Designing a nanobody against a DUF2508 domain-containing protein

One arginine stood out on our target, a DUF2508 domain-containing protein. It projected from a helix and met the starting nanobody twice, through both packing and a salt bridge.

The target sequence: MLQTPSKTTRTLLSPRIPRDNEHERYHPELEEELKECLFCLRRNAMMFDLEVDSDLIEQRIYERQALLCRYRYLLARARELGLHTILKKYQPIG

The starting nanobody: EVQLVESGGGLVQAGGSLRLSCVASGIDVRTSLLAWYRQPPGNERDWVATIFGDIIEYADSVKGRFTVSRDNAKNTLYLQMNSLEPEDTATYYCWDEFDGIWGQGTLVTVSS

This is the structural model for those sequences.
């Protein structure tokens, strides 16, 4: 086992950030969710590589698709919030 | 500890081809989320391509000209660049998204 995911207390983000303040706000909850999603994708890829049972292999395929859906959702949230630092660091998959 | 080492950059004429390599250690390229980025002179780093398992994605500006591949035995990621144009001039970087690690970069210069 490599590592368990970190947990953080979630806080809903404010709906709007004033644009006349050129400074991008730090959004630790969203970036932490992205890191947690990537951790799960990493774990899924490692487990898939080791699986020999056909039903467990199929399970890993569906799990990967679910995690990719969440990853795309989180990036869409980052776009909505104008989080350019995050968007330069994390690119779409699938 | 994770390391990524790019190589294969150089000077090439427009229309030419070049293959870049990214040798990884401390990770397994088979199961890693890896990407190529490039930084043109005086500009920000731009995403080029991503590979994760059987998923490969390309930026629109390089589709059809660039191809990503892996050699699992050598733990190496490749970027094959064809039909190069002067706008492809940049320092090319390998990126390990899971660990947040960049390589040192390799310079590609495309002359007209």
């Amino acid at each position: 086992m490599l590592q368990t995911p970190s947990k953080t207390t979630r806080t809903l983000l404010s709906p709007r950030i004033p644009r006349d303040n050129e400074h991008e706000r730090y959004h630790p909850e969203l970036e932490e969710e992205l890191k947690e999603c990537l951790f799960c994708l990493r774990r899924n890829a490692m487990m898939f590589d080791l699986e020999v049972d056909s039903d467990l292999i199929e399970q890993r395929i569906y799990e990967r698709q679910a995690l990719l859906c969440r990853y795309r959702y989180l990036l869409a949230r980052a776009r909505e919030l104008g989080l350019h630092t995050i968007l330069k660091k994390y690119q779409p998959i699938g | 500890e994770v390391q990524l080492v790019e190589s294969g950059g150089g000077l090439v004429q427009a229309g030419g081809s070049l293959r870049l390599s990214c040798v990884a250690s401390g990770i397994d390229v088979r199961t890693s989320l890896l990407a190529w980025y490039r930084q043109p002179p005086g500009n920000e780093r731009d995403w080029v391509a991503t590979i994760f398992g059987d998923i490969i994605e390309y930026a629109d500006s390089v589709k059809g000209r660039f191809t990503v591949s892996r050699d699992n035995a050598k733990n190496t990621l490749y970027l094959q660049m064809n039909s190069l144009e002067p706008e492809d001039t940049a320092t090319y970087y390998c990126w390990d998204e899971f660990d947040g690690i960049w390589g040192q970069g390799t310079l590609v210069t495309v002359s007209s």

I number each chain sequentially, without an antibody numbering scheme, and mutations always belong to the binder. That arginine was the target's R42, and the site also took in nearby helical residues and the target's terminal loop. Every structure and binding effect I describe was computed, and none was measured.

1. The way I see it, D99I was a large predicted loss for binding. The binder's D99, in CDR3, had formed the salt bridge with target R42, and with isoleucine no reliable complex emerged. Removing the charge opposite that arginine was the likely cause.

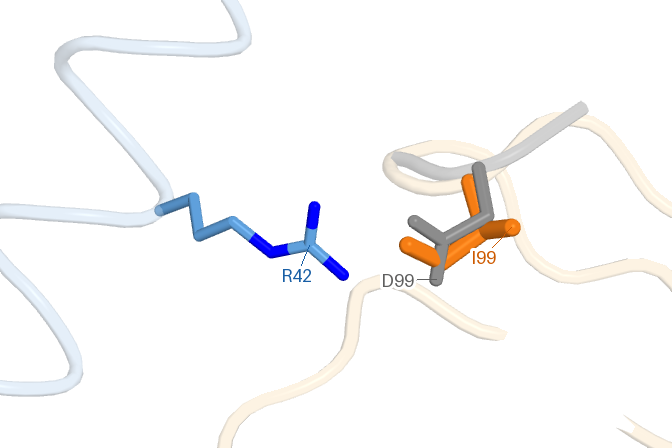
D99I beside target R42, with the old side chain gray, the new one orange and target residues blue. Each close-up shows one of several predicted models, with close polar atoms joined by dashes; the text goes by what most predictions agree on, which may be fewer bonds.

2. Under R30K+T31N+L33F+F98N, the predicted interface became much weaker, with no settled arrangement. In CDR1, R30 had paired with target D49, while T31 and L33 had touched target A45 and I93. The binder's F98 had covered target L38, L41 and R42. I could not divide the blame among four mutations.

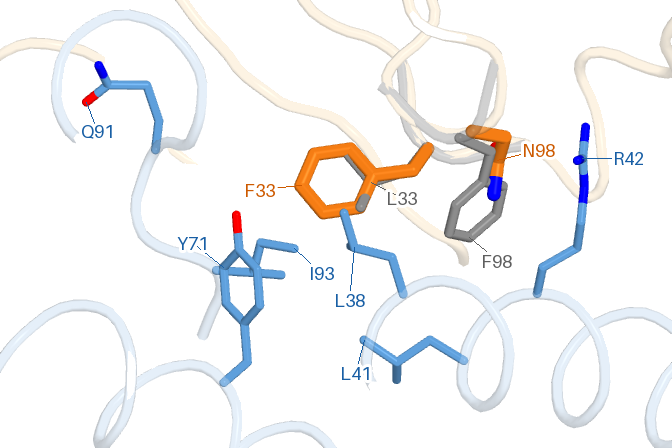
L33F+F98N with target L38, L41, R42 and I93.

3. With F98L, the modelled association deteriorated sharply, and the binder could not be placed with confidence. Leucine kept the hydrophobic character, so I inferred that the broad, flat ring mattered for covering the target's L38, L41 and R42.

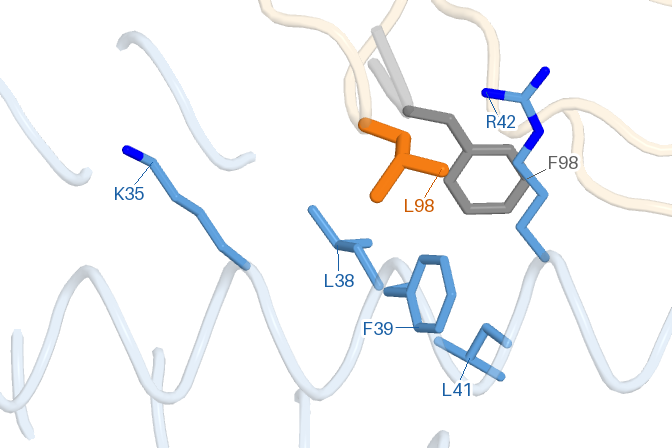
F98L with target L38, L41 and R42.

4. In the presence of I27E+R30I+T31M+F52D, predicted binding appeared greatly diminished, and no dependable structure formed. The binder's I27 had only grazed target R42, but R30I removed the charge facing target D49. F52D also put a carboxylate where a CDR2 ring had rested on the target's nonpolar L41 and A45. Either could have been costly.

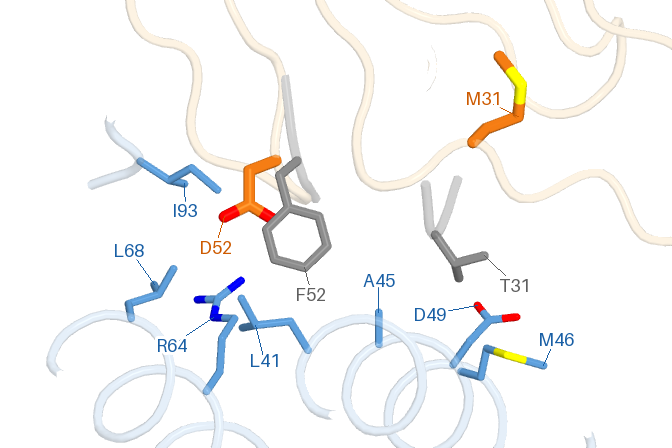
F52D+T31M with target L41, A45, M46 and D49.

5. Relative to the starting design, I27V+T31I+F52G+F98G strongly disfavored complex formation in the prediction. Glycines replaced both binder rings that had lain against the helix bearing target L41. That lost surface plausibly explained why no clear complex remained, although CDR1 had changed too.

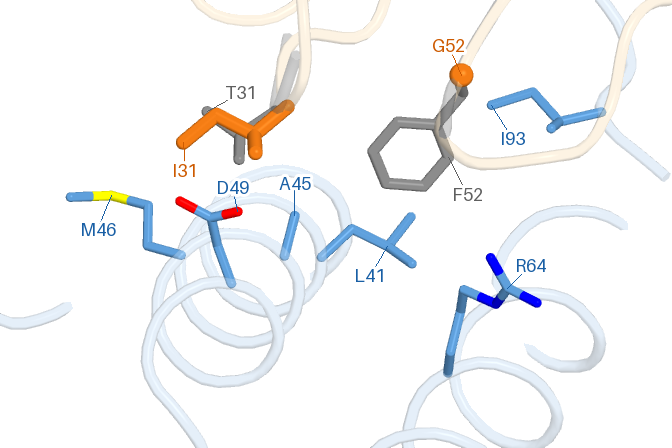
F52G+T31I with target L41, A45 and D49.

6. I read F98V as a heavy loss for predicted binding. The docking was again uncertain, presumably because a short, branched side chain could not span the target's L38, L41 and R42 as phenylalanine had.

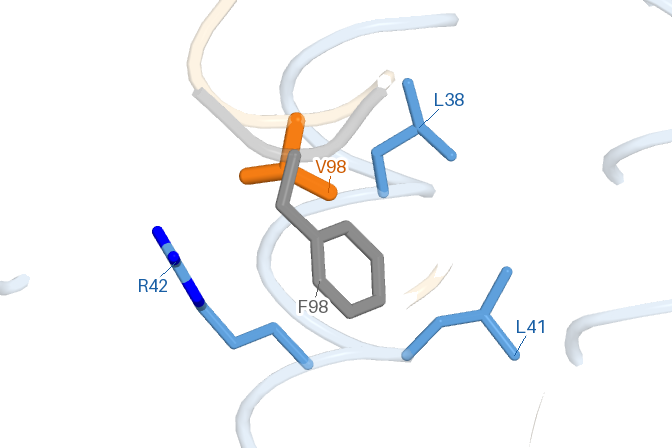
F98V with target L38, L41 and R42.

7. Under E97I+F98Q+D99Y, the computed interface became far weaker and had no trustworthy geometry. The binder's E97 had leaned on target L38 and Y90 and hydrogen-bonded to target Y71. Since the ring at 98 and the acid at 99 also went, I learned little about position 97 itself.

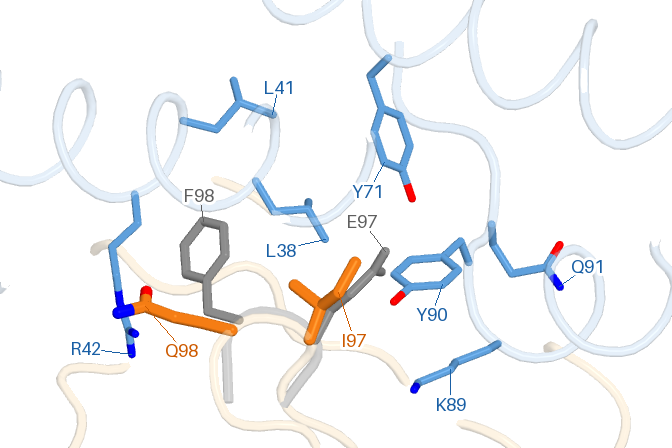
E97I+F98Q with target L38, R42, Y71 and Y90.

8. With I55L, the predicted association improved. The CDR2 isoleucine had touched target I93, whereas leucine reached both I93 and G94, and the binder's T50 also settled against I93. Moving the branch point outward apparently suited this end of the target loop. This became the best design so far.

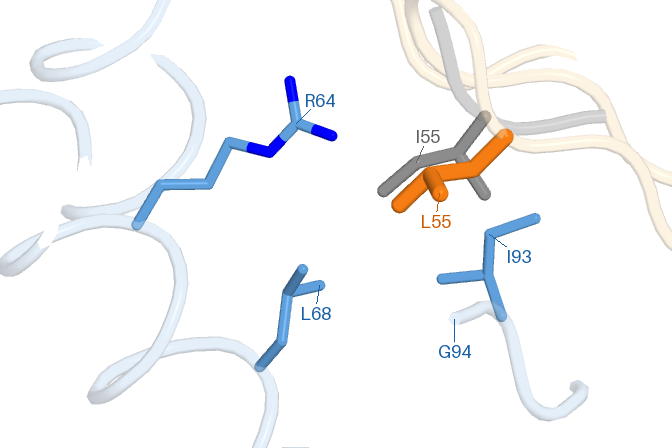
I55L with target L68, I93 and G94.

9. In the presence of L33M+E97G+G100F, modelled binding appeared greatly enhanced. The binder's L33 had by now only brushed target L38, but methionine lay against L38, Q91 and I93. Position 97 gave up its side-chain contacts for a backbone hydrogen bond to target Q91, which also bonded to the binder's L34 and T50. Where G100 had made no steady contact, phenylalanine met target L38, K89 and Y90. The new ring may have taken over packing from E97, but no mutation was tested alone. All three were carried forward with I55L.

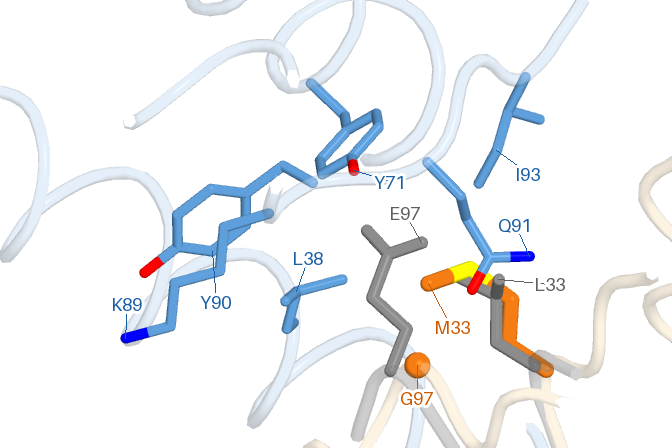
E97G+L33M with target L38, Y71, Y90, Q91 and I93.

10. Relative to the best design so far, D28N+L55V+G97T+F100H was predicted to disfavor complex formation. The binder's L55 had been touching target L68 and I93, and valine kept only I93. T97 exchanged the bond to target Q91 for contact with L38, H100 scarcely reached target Y90, and position 28 stayed clear of the target. Reduced hydrophobic coverage seemed a reasonable explanation.

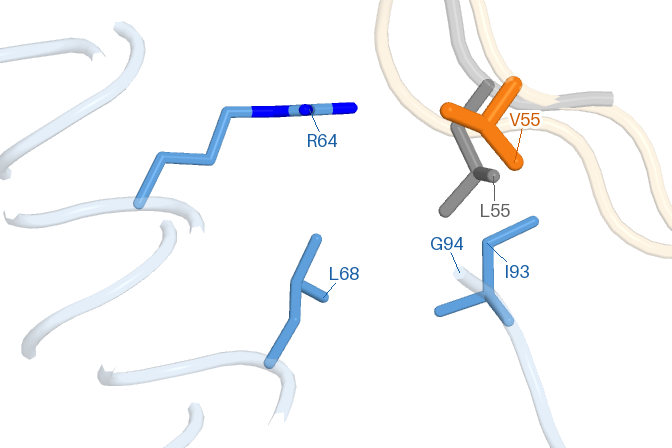
L55V with target L68, I93 and G94.

11. To my eye, A35E+D54S+G97S+D99N was a major predicted loss for binding, leaving no credible complex. It removed the acids that had paired with target R64 and R42. It also enlarged the binder's A35 and G97, both in contact with target Q91, so lost charge and crowding were each possible causes.

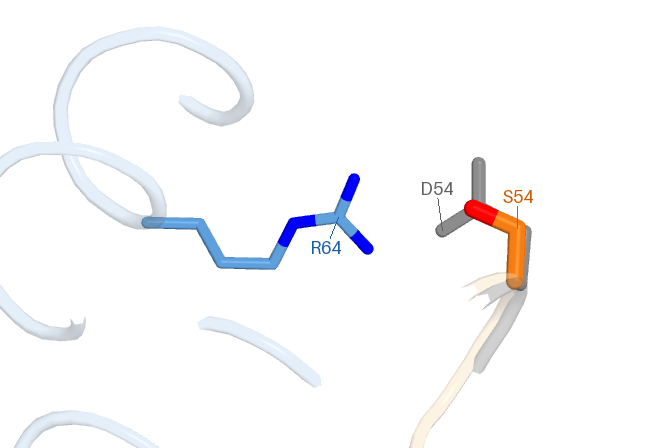
D54S beside target R64.

12. Under L34D+T50Y+D99E, the modelled interface became weaker. The binder's E99 preserved the salt bridge with target R42, but position 34 lost its backbone bond to target Q91. Y50 still touched target I93, yet lacked threonine's hydrogen bonds to Q91 and the P92 backbone. New framework contacts with that loop apparently did not compensate.

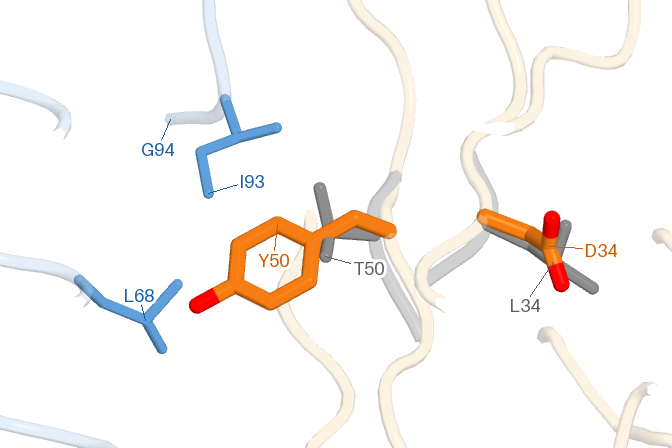
T50Y+L34D with target L68, I93 and G94.

13. With G53S, the predicted association deteriorated markedly. The CDR2 glycine had made no steady contact, and serine only skimmed target A45 and R64. Elsewhere, the binder's M33 left target L38 and Q91, and its L34 lost the bond to Q91. Perhaps serine strained the CDR2 turn in this setting, though the contacts did not establish that.

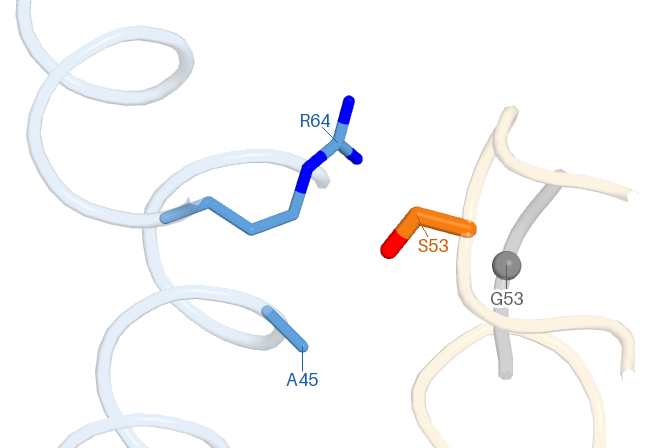
G53S with target A45 and R64.

14. In the presence of F52N+L55V+F98L, computed binding appeared much diminished, with no convincing placement. The mutations trimmed three hydrophobic side chains that had covered target L38, L41, A45, L68 and I93. F98L alone had done similar damage earlier, so it may have been sufficient here.

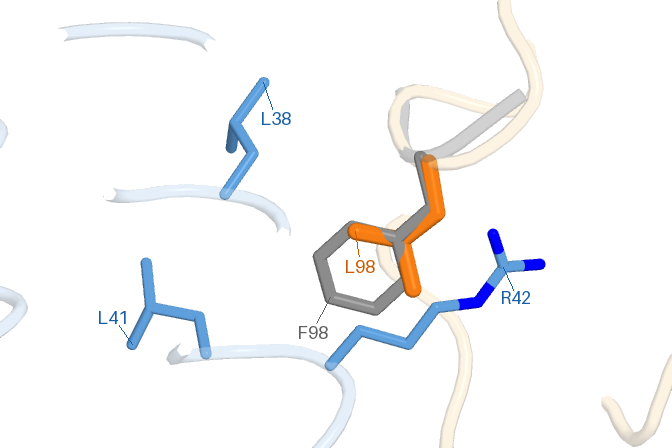
F98L with target L38, L41 and R42.

15. Compared with the best design so far, R30S+L34S+D54E+D99E strongly disfavored the modelled complex. Both glutamates kept their salt bridges, to target R64 and R42. However, the binder's S30 no longer paired with target D49, and its S34 lost the bond to target Q91. I suspected the missing salt bridge, although the longer acids might also have shifted the fit.

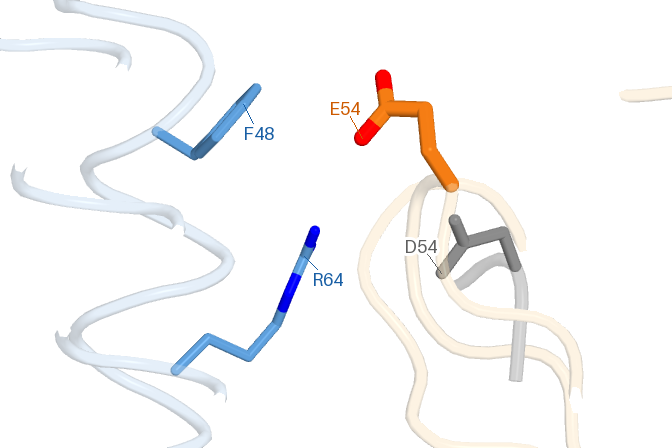
D54E with target F48 and R64.

16. As I see it, I56T was a loss for predicted binding. Neither side chain at this CDR2 position touched the target steadily. The binder's M33 and L34 lost contacts with target Q91, while its W47 gained one with target G94, so the effect was presumably indirect.

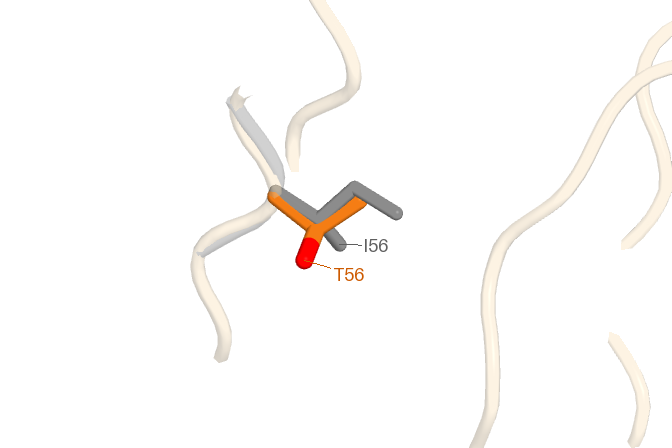
I56T, with no target residue close enough to be drawn.

17. Under M33H+G97Y+F98M, the predicted interface became far weaker, and its arrangement was unresolved. Histidine replaced the flexible methionine lying on target L38, Q91 and I93, and tyrosine added bulk beside Q91. Methionine at 98 once more removed the ring from target L38, L41 and R42, my leading suspect.

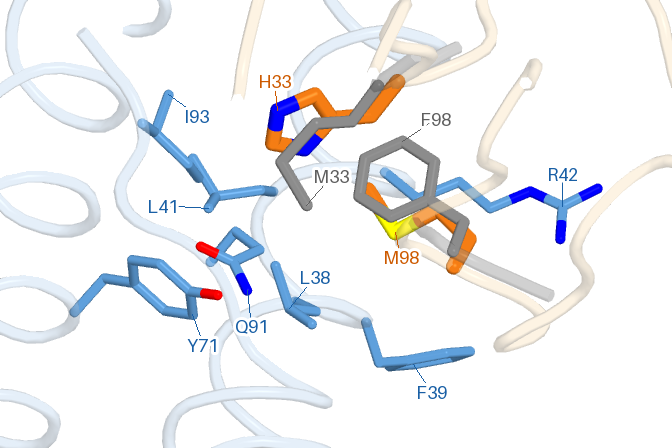
F98M+M33H with target L38, L41, R42, Q91 and I93.

18. With V29L, the computed association deteriorated. This CDR1 position had no steady target contact before or after. The binder's M33 and L34 again lost contacts, while its T31 reached target M46 and its Y37 bonded to the target's P92 backbone. Those exchanges offered no clear explanation.

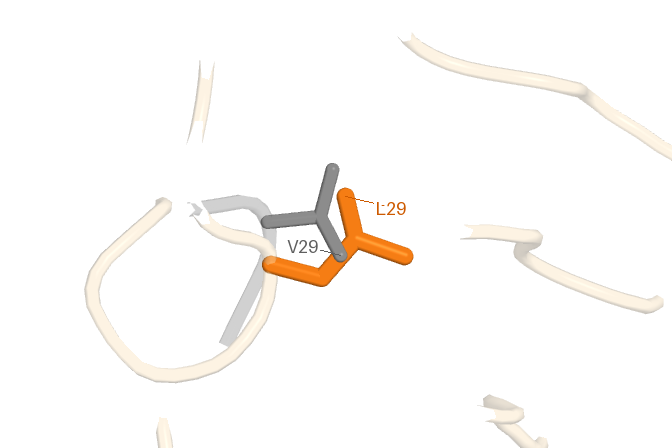
V29L, with no target residue close enough to be drawn.

19. In the presence of D28S+V29L+F52L+G53S, predicted binding appeared enhanced, and all four were kept. Binder positions 28 and 29 stayed off the target. F52 had rested on target L41 and A45, whereas L52 lay against R64, and the binder's S53 now met target F48. V29L and G53S had each hurt alone, so context mattered, and perhaps the smaller leucine let the serine fit. The binder's M33 and L34 lost the same contacts as in several poorer designs, so those losses alone could not have explained the earlier setbacks.

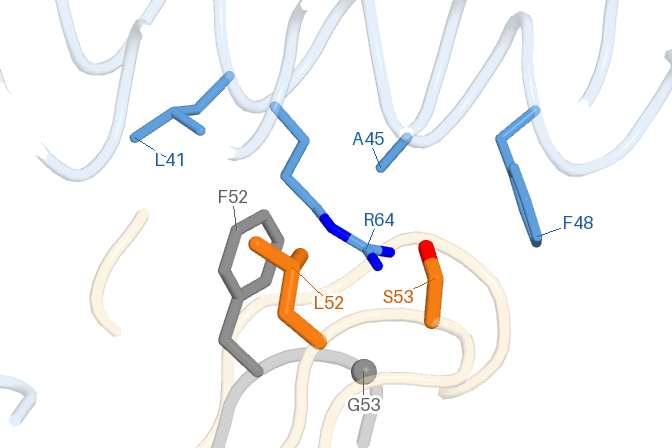
F52L+G53S with target L41, A45, F48 and R64.

That design was the best overall, with a confidently modelled interface and far better predicted binding than the start. It carried D28S+V29L+L33M+F52L+G53S+I55L+E97G+G100F.

Its sequence: EVQLVESGGGLVQAGGSLRLSCVASGISLRTSMLAWYRQPPGNERDWVATILSDLIEYADSVKGRFTVSRDNAKNTLYLQMNSLEPEDTATYYCWDGFDFIWGQGTLVTVSS

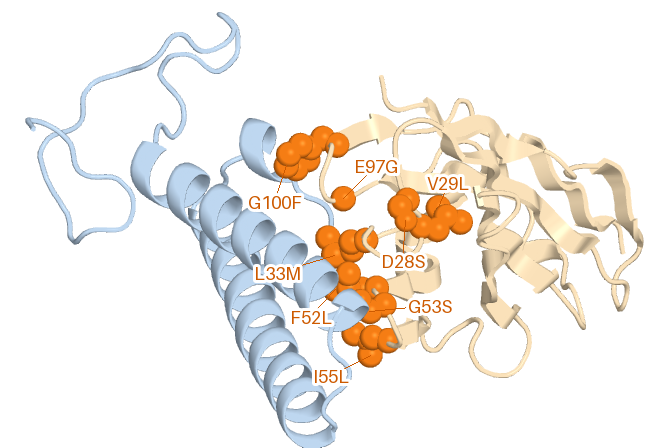
The whole final complex, with the target pale blue, the binder pale orange and side chains that differ from the start as orange spheres.

So what did this target want? Above all, the predictions favored phenylalanine at binder position 98, over target L38, L41 and R42, with an acid at 99 to pair with R42. The best designs also kept binder R30 opposite target D49, and binder D54 opposite target R64.

Along the target's terminal loop, the predictions favored leucine at binder position 55 and the combination of M33, G97 and F100, with that ring on target L38, K89 and Y90. The binder's small, polar T50 bonded to the loop's backbone, while its aromatic Y37, W47, W95 and W102 lined the stretch from target Q91 to G94.

The predictions argued against replacing the ring at 98 or removing the charge at 99. Polar residues or glycine at 52, and larger residues at 97, appeared only in poorer designs, though always alongside other mutations. Even binder positions 29, 53 and 56, initially without steady contacts, were costly to change alone, and L29 and S53 were favored only together with S28 and L52.